# A nanobody against a MerR family regulator

How does a protein cover a greasy patch that has charges along its edges? Burying nonpolar side chains is favorable, but a charged group stripped of water needs a new partner. That is the problem posed by this site on a MerR family DNA-binding transcriptional regulator from Lactobacillus, where leucines lie among acidic and basic residues, with loops on either side.

The target sequence, possibly a single domain of the protein: MDEELIKTGDFAKMCAVTKKALYVYEAKGLLKPVVVKDNGYRYYRLEQVDQVATIRLLEKLGSSLQRLGTFSP

The starting binder, a 124-residue nanobody: QVQLVESGGGLVQAGGSLKVSCAASGRTSSLNFSAWFRQAPGKEREFVSGISIYGSTYYADSVKGRFTISRDNTKNTVSLQMDSLKPEDTAVYYCAAVRYRFSGGTVVILDDYWGQGTQVTVSS

A model of the two together, with the target as the first chain:
Amino acid sequence: MDEELIKTGDFAKMCAVTKKALYVYEAKGLLKPVVVKDNGYRYYRLEQVDQVATIRLLEKLGSSLQRLGTFSP
Amino acid sequence: QVQLVESGGGLVQAGGSLKVSCAASGRTSSLNFSAWFRQAPGKEREFVSGISIYGSTYYADSVKGRFTISRDNTKNTVSLQMDSLKPEDTAVYYCAAVRYRFSGGTVVILDDYWGQGTQVTVSS
Repeated sequence: MDEELIKTGDFAKMCAVTKKALYVYEAKGLLKPVVVKDNGYRYYRLEQVDQVATIRLLEKLGSSLQRLGTFSP
Repeated sequence: QVQLVESGGGLVQAGGSLKVSCAASGRTSSLNFSAWFRQAPGKEREFVSGISIYGSTYYADSVKGRFTISRDNTKNTVSLQMDSLKPEDTAVYYCAAVRYRFSGGTVVILDDYWGQGTQVTVSS
């Protein structure tokens, strides 16, 4: 329910983006996994698809990823 | 067709505050993202802040912690509270409203609307 966690690979597939894109978003503070487990695996929640959509929308509106900065949910 | 009208711009001393507002009229029910952009003379238009219909807010690094975006769906108004203003915040501020779809990793912008802009000038 509220605690369903989705591994980076599955989340990337759901958003039709590469895992590399998700790592770039994390590095730039645009989208962070909700959990990073002790083994280093990253997990996302389904509602974070909205954040991916927003990043993609802002890219189309003429903003670069370097200028977007950290998002605040 | 949608019309966006910005208001609240003006002249303010560095360190001061202003609130700009964007009122939308017309067929607004399908719009699902609102944003503020700004453009200073000789510079490219840049993203300032945005808000989704789900209430998620977004800020450029240069304004985070100083600006707050909010929306009143009853009045079809999006506002940007600007605190701790600096001379580099001087720009024409444009409100934008978008109808978009996200499916299969693809964003399709179906409609985008822009206001005429409101001038914000921050003196040192």

Numbering runs sequentially along each chain and follows no antibody scheme. All structures here, and every rise or fall in binding, come from computation and have not been checked by experiment. Each mutant is built on, and compared with, the best design so far, which we call the working design.

## CDR2 and CDR3 along the target helix

What happens if we combine p.Ser52Thr, p.Tyr54Lys and p.Tyr100Ser? In CDR2, Ser52 grazes the target's Asp50 and Tyr54 rests against it, while Tyr100 in CDR3 lies on the target's Leu57. Computed binding goes down, and the mutant has no reliable placement on the target. A lysine might pair with the aspartate, but removing two aromatic rings probably costs more, though the three changes cannot be separated.

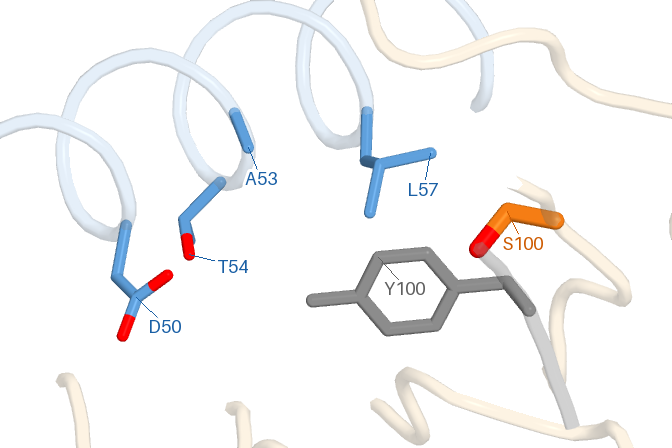
The p.Tyr100Ser change near target Asp50, Ala53, Thr54 and Leu57, with the old side chain gray, the new one orange and target residues blue. These views use one predicted model apiece and draw its polar contacts as dashes; the text goes by what most predictions agree on, which may be fewer bonds.

Can CDR3 become more polar, through p.Phe102Tyr and p.Val107Asp? Phe102 touches the target's Val49 and Ala53, and Val107 sits against its Arg56, Leu57 and Lys60. The modelled interface deteriorates, leaving no dependable pose. Arginine and lysine look like partners for an aspartate, but their long stems are hydrocarbon, and a charge pressed against those stems and a leucine may be costly.

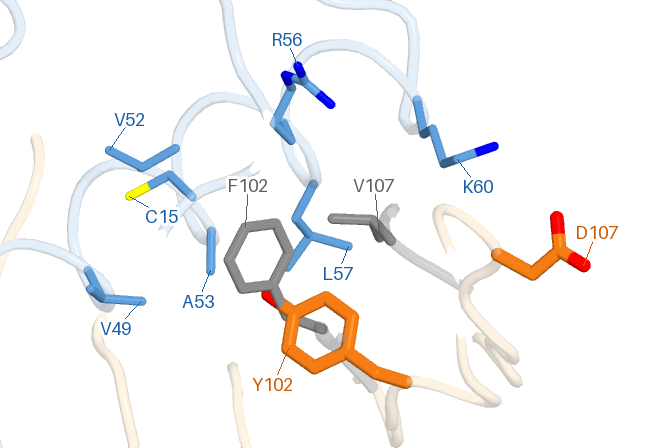
The p.Phe102Tyr and p.Val107Asp changes, overlaid on the earlier pose near target Val49, Ala53, Arg56, Leu57 and Lys60.

What about p.Tyr54Phe with p.Val98Ile? Tyr54 leans on the target's Asp50, and Val98 in CDR3 on its Leu61. Computed binding goes up, and both changes enter the working design. Each new side chain keeps the same partner. Elsewhere, binder Ser52 gains a hydrogen bond to target Asp50, binder Tyr58 reaches target Leu58, and binder Tyr59 pairs backbone to backbone with target Ser72. The binder seems to settle more snugly, though neither change can claim this alone.

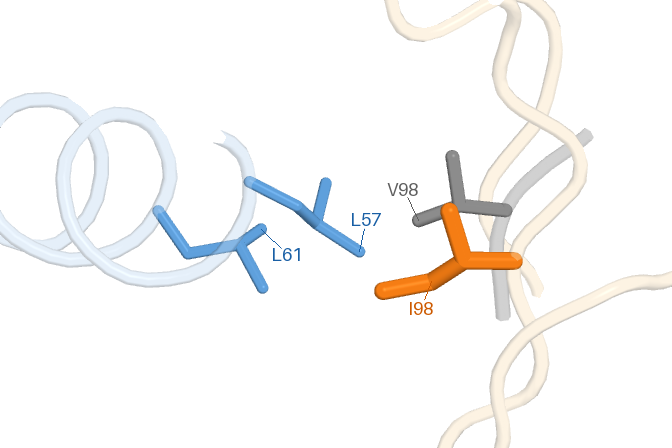
The p.Val98Ile change beside target Leu57 and Leu61.

Does p.Arg101Ser matter, given that this CDR3 arginine has no lasting contact with the target? Computed binding stays about level, and we keep the arginine. Serine makes no steady contact either, so the position probably contributes little directly.

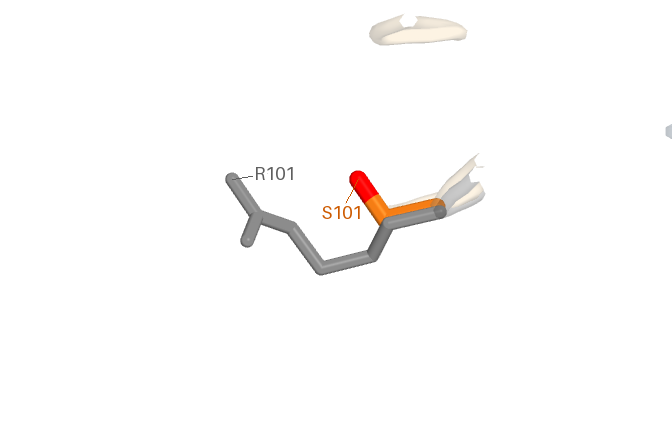
The p.Arg101Ser change, with no target residue near enough to draw.

## The aromatic residues of CDR1 and CDR2

Suppose we make p.Phe33Leu, p.Phe54Asp and p.Tyr58Asn together? Phe33 in CDR1 covers the target's Thr54, Leu57 and Leu58. Binder Phe54 meets target Asp50, and binder Tyr58 spans target Thr54, Leu58, Phe71 and Pro73. The modelled interface deteriorates sharply, and no convincing complex emerges. Three rings are gone and one carboxylate is placed near another, and any of these could contribute.

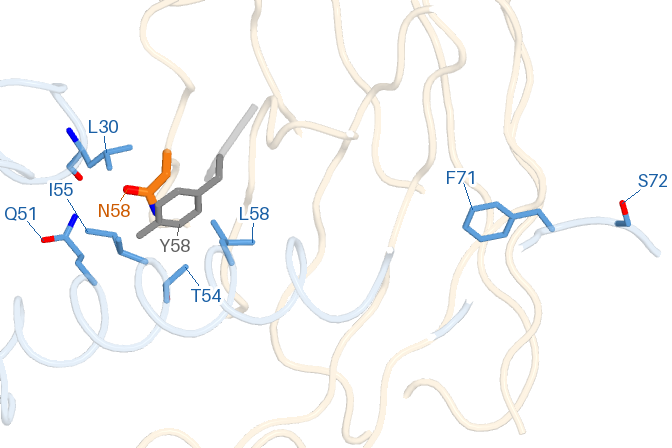
The p.Tyr58Asn change among target Leu30, Thr54, Ile55, Leu58, Phe71 and Ser72.

## The CDR3 loop

How does CDR3 respond to p.Tyr100Leu and p.Gly105Trp? Tyr100 now lies over the target's Ala53 and Leu57, while Gly105 only brushes its Cys15, Ala16 and Arg56. Computed binding goes down steeply, with no trustworthy pose. Leucine lacks the ring's flat face, and tryptophan may crowd a spot where glycine lets the backbone approach closely.

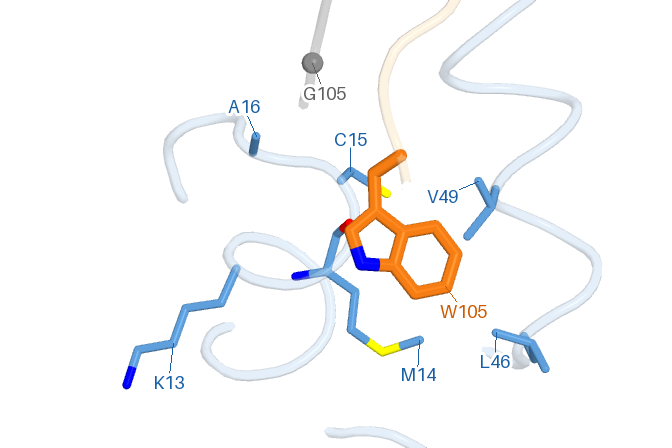
The p.Gly105Trp change, overlaid on the earlier pose near target Met14, Cys15, Ala16 and Val49.

And if we try p.Ile98Val with p.Gly104Leu? Ile98 contacts the target's Leu61, and Gly104 skims its Ala16. The modelled interface deteriorates greatly. Val98 still reaches target Leu61, and Leu104 makes only glancing contact with target Cys15 and Ala16. Backbone hydrogen bonds vanish between binder Tyr59 and target Ser72, and between binder Val107 and target Lys60. Replacing glycine may strain the loop, but the return to valine could share the blame.

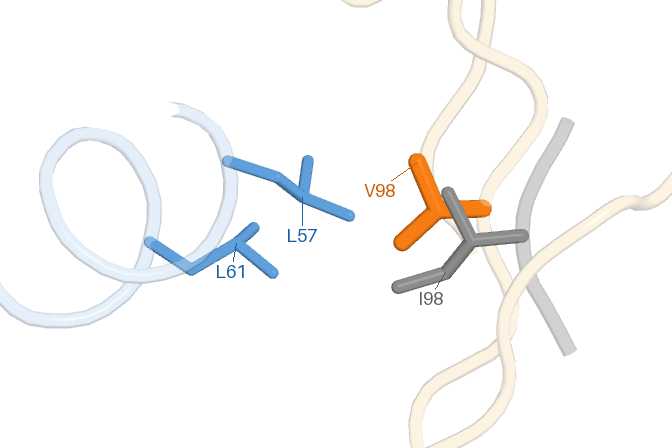
The p.Ile98Val change next to target Leu57 and Leu61.

What does p.Tyr100Gly do by itself, removing the ring that rests on the target's Ala53 and Leu57? Computed binding goes far down, and the binder finds no reliable position. Here a single change is responsible. Glycine both uncovers the helix and loosens the loop, and the results with serine and leucine are consistent with a need for the ring.

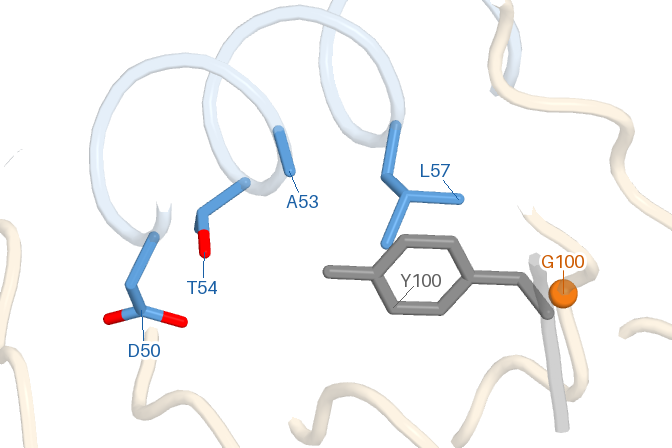
The p.Tyr100Gly change near target Asp50, Ala53, Thr54 and Leu57.

## Around the target's Leu57 and Lys60

Where do p.Phe33Leu and p.Val107Ser take us? Phe33 covers target Thr54, Leu57 and Leu58. Val107 nestles against target Arg56, Leu57 and Lys60, with a backbone hydrogen bond to that lysine. The result is a large drop in computed binding and no credible pose. Both changes take nonpolar surface away from the target's Leu57, which may explain the loss.

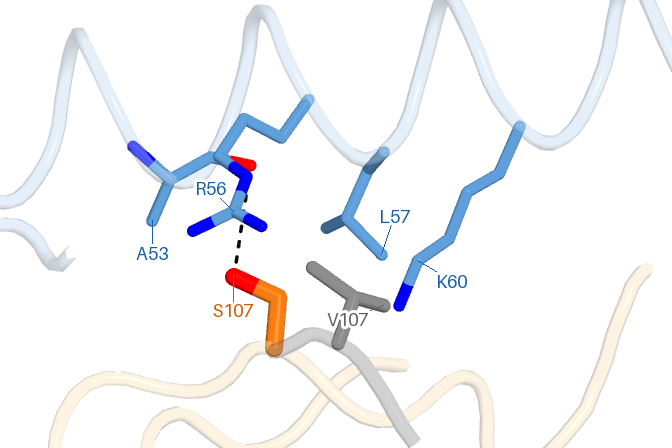
The p.Val107Ser change beside target Ala53, Arg56, Leu57 and Lys60.

Now, what of p.Ser56Asn and p.Val107Trp? Ser56 in CDR2 lightly touches the target's Asp50 and Gln51, and Val107 has the contacts just described. The modelled interface deteriorates badly, and the placement becomes uncertain. Tryptophan may be too large for the valine's niche, although the asparagine is not cleared.

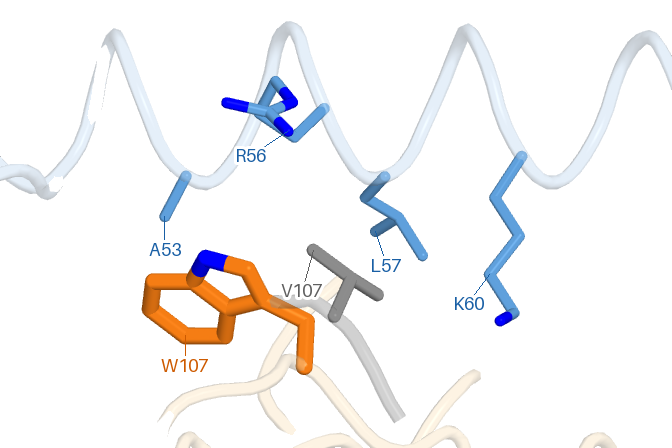
The p.Val107Trp change, overlaid on the earlier pose near target Ala53, Arg56, Leu57 and Lys60.

How do p.Tyr58His, p.Gly104Tyr and p.Val107Ile fare together? Binder Tyr58 spans target Thr54, Leu58, Phe71 and Pro73, Gly104 skims target Ala16, and Val107 fills its niche by target Leu57. Computed binding goes down heavily. His58 keeps only target Thr54 and Phe71, and Tyr104 hardly touches target Cys15 and Ala16. Ile107 adds target Ala53, but the backbone bond to target Lys60 is gone.

Contacts along the target's tail also shift. Binder Thr57 replaces Tyr59 as the backbone partner of target Ser72, and binder Asp61 loses target Thr70, which bonds to binder Lys64 instead. The smaller ring at position 58 and the lost glycine are both plausible causes.

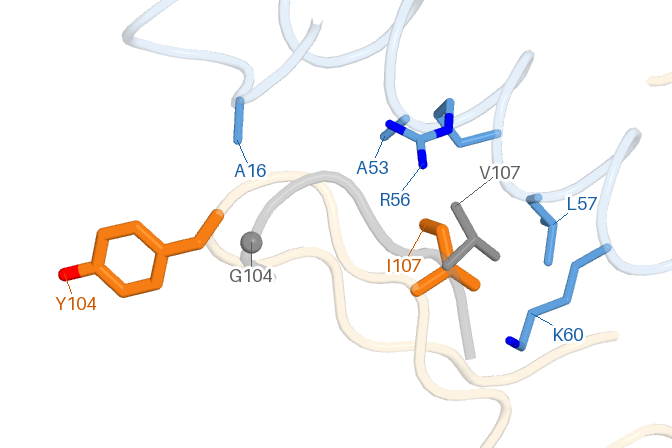
The p.Val107Ile and p.Gly104Tyr changes near target Ala16, Ala53, Arg56, Leu57 and Lys60.

## The edge of the site near the target's Cys15

What does p.Phe102Tyr do on its own? The phenylalanine currently touches the target's Val49, Ala53 and Arg56. The modelled interface improves, and the tyrosine joins the working design. Its ring still lies on target Ala53 and Arg56, and it now hydrogen-bonds to the backbone of target Cys15. Binder Tyr58 also picks up target Ile55 and Ser72. The added hydroxyl probably helps because it finds a partner while the ring stays packed. In hindsight, Asp107 is the likelier culprit in the earlier pairing, although that mutant had a different background.

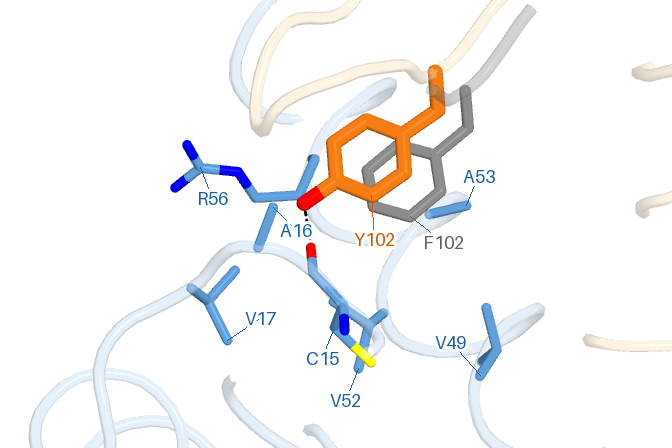
The p.Phe102Tyr change among target Cys15, Ala16, Val49, Ala53 and Arg56.

## Across the helix and the target's tail

What follows from p.Phe54Tyr, p.Tyr58Ala and p.Val107Ile? Phe54 rests on target Asp50, and Val107 on target Arg56, Leu57 and Lys60. Tyr58 now hydrogen-bonds to the backbone of target Leu30 and contacts target Thr54, Ile55, Leu58, Phe71, Ser72 and Pro73. Computed binding goes down. Tyr54 and Ile107 keep their predecessors' partners, and binder Lys64 gains contact with target Ser72, but Ala58 scarcely reaches the surface. The emptied space is the most likely cause.

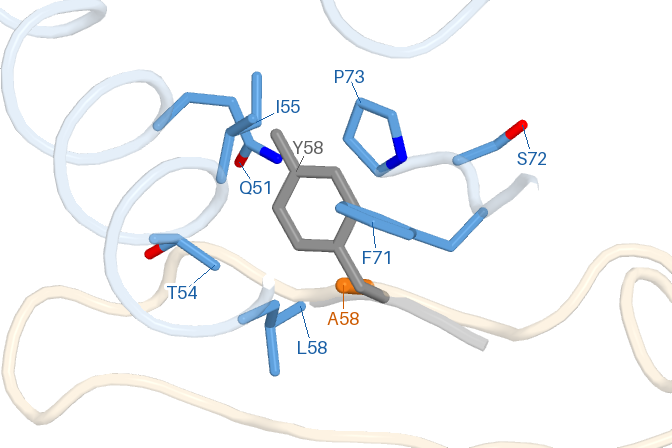
The p.Tyr58Ala change among target Thr54, Ile55, Leu58, Phe71, Ser72 and Pro73.

Would three tyrosines suit the site, as p.Phe33Tyr, p.Phe54Tyr and p.Val107Tyr? Phe33 covers target Thr54, Leu57 and Leu58, Phe54 meets target Asp50, and Val107 adjoins target Arg56, Leu57 and Lys60. The modelled interface deteriorates severely, with no dependable pose. Tyrosine at binder position 54 has been accommodated before, so suspicion falls on a hydroxyl buried at 33 or excess bulk at 107.

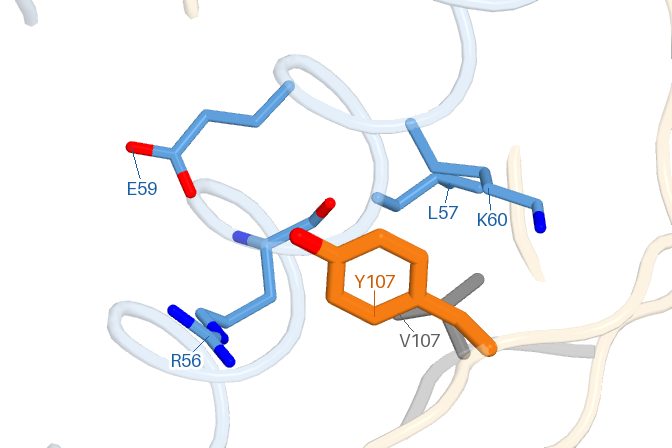
The p.Val107Tyr change, overlaid on the earlier pose near target Arg56, Leu57, Glu59 and Lys60.

## The rim of the binding surface

What should we expect from p.Ser34Met, p.Thr57Ile and p.Val108Thr? Ser34 in CDR1 and Val108 in CDR3 have no steady target contact, and Thr57 in CDR2 just grazes the target's Pro73. Computed binding goes up, and all three changes are carried forward. The new side chains engage the target no more than the old ones, although framework Asp61 gains contact with target Phe71. The contacts do not really explain the gain, and an effect on loop shape is only a guess.

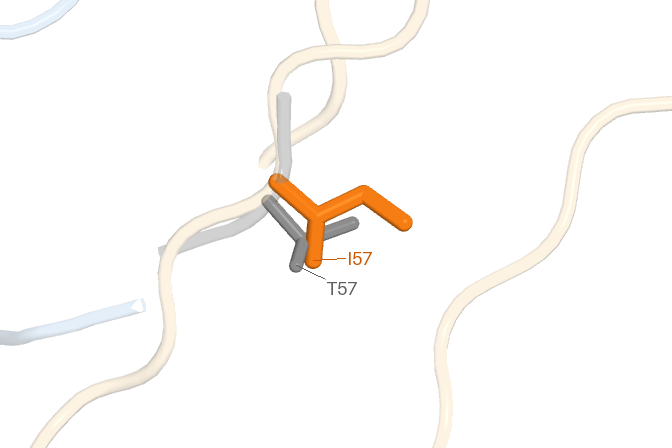
The p.Thr57Ile change, with no target residue close enough to show.

How does CDR2 take p.Phe54Trp and p.Ser56Leu? Phe54 lies against the target's Asp50, while Ser56 now hydrogen-bonds to that aspartate and touches the target's Gln51. Computed binding goes down a long way. Both new side chains keep the packing contacts, but leucine cannot supply the hydrogen bond, and binder Ser52 loses its bond to the aspartate too. Binder Tyr58 slips off target Leu30, though binder Val107 regains its backbone bond to target Lys60. Covering a carboxylate while removing its partners is the probable cost.

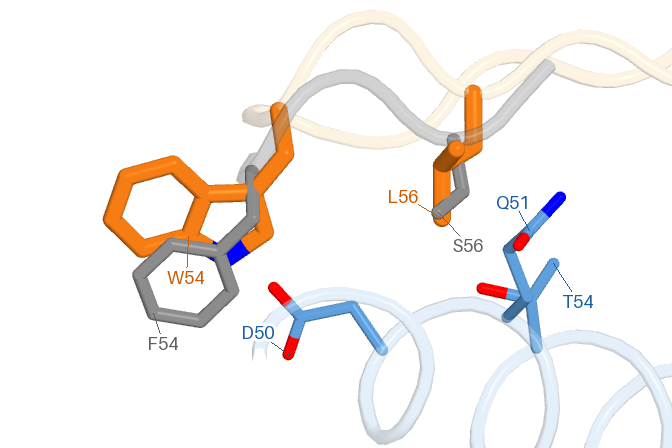
The p.Ser56Leu and p.Phe54Trp changes beside target Asp50, Gln51 and Thr54.

## What this target asks of a binder

The best design overall carries p.Ser34Met, p.Tyr54Phe, p.Thr57Ile, p.Val98Ile, p.Phe102Tyr and p.Val108Thr. Its computed binding is far above that of the start, and its interface is predicted with moderate confidence.

Its sequence is: QVQLVESGGGLVQAGGSLKVSCAASGRTSSLNFMAWFRQAPGKEREFVSGISIFGSIYYADSVKGRFTISRDNTKNTVSLQMDSLKPEDTAVYYCAAIRYRYSGGTVTILDDYWGQGTQVTVSS

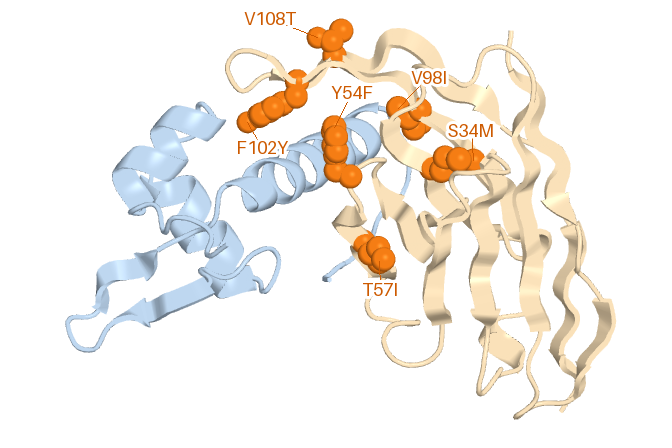
The whole final complex, with the target pale blue, the binder pale orange and side chains that differ from the start as orange spheres.

The predictions favor a nonpolar cover over the target's Leu57, Leu58 and Leu61, supplied by binder Phe33, Phe47, Tyr100, Val107 and Ile109. They favor tyrosine at binder positions 58 and 102, where the ring packs and the hydroxyl can reach target backbone. Around the target's Asp50, they favor small hydrogen-bond donors, binder Ser52 and Ser56, next to Phe54. Binder Tyr59, Asp61 and Lys64 hold the target's tail through hydrogen bonds.

The predictions argue against shrinking the binder's rings at 33, 58 and 100, replacing its glycines at 104 and 105 with bulky residues, putting polar or aromatic side chains at 107, or leaving the target's Asp50 without partners. Only the changes at 100, 101 and 102 are ever tested alone, so the advice for other positions is an inference from contacts and combined changes.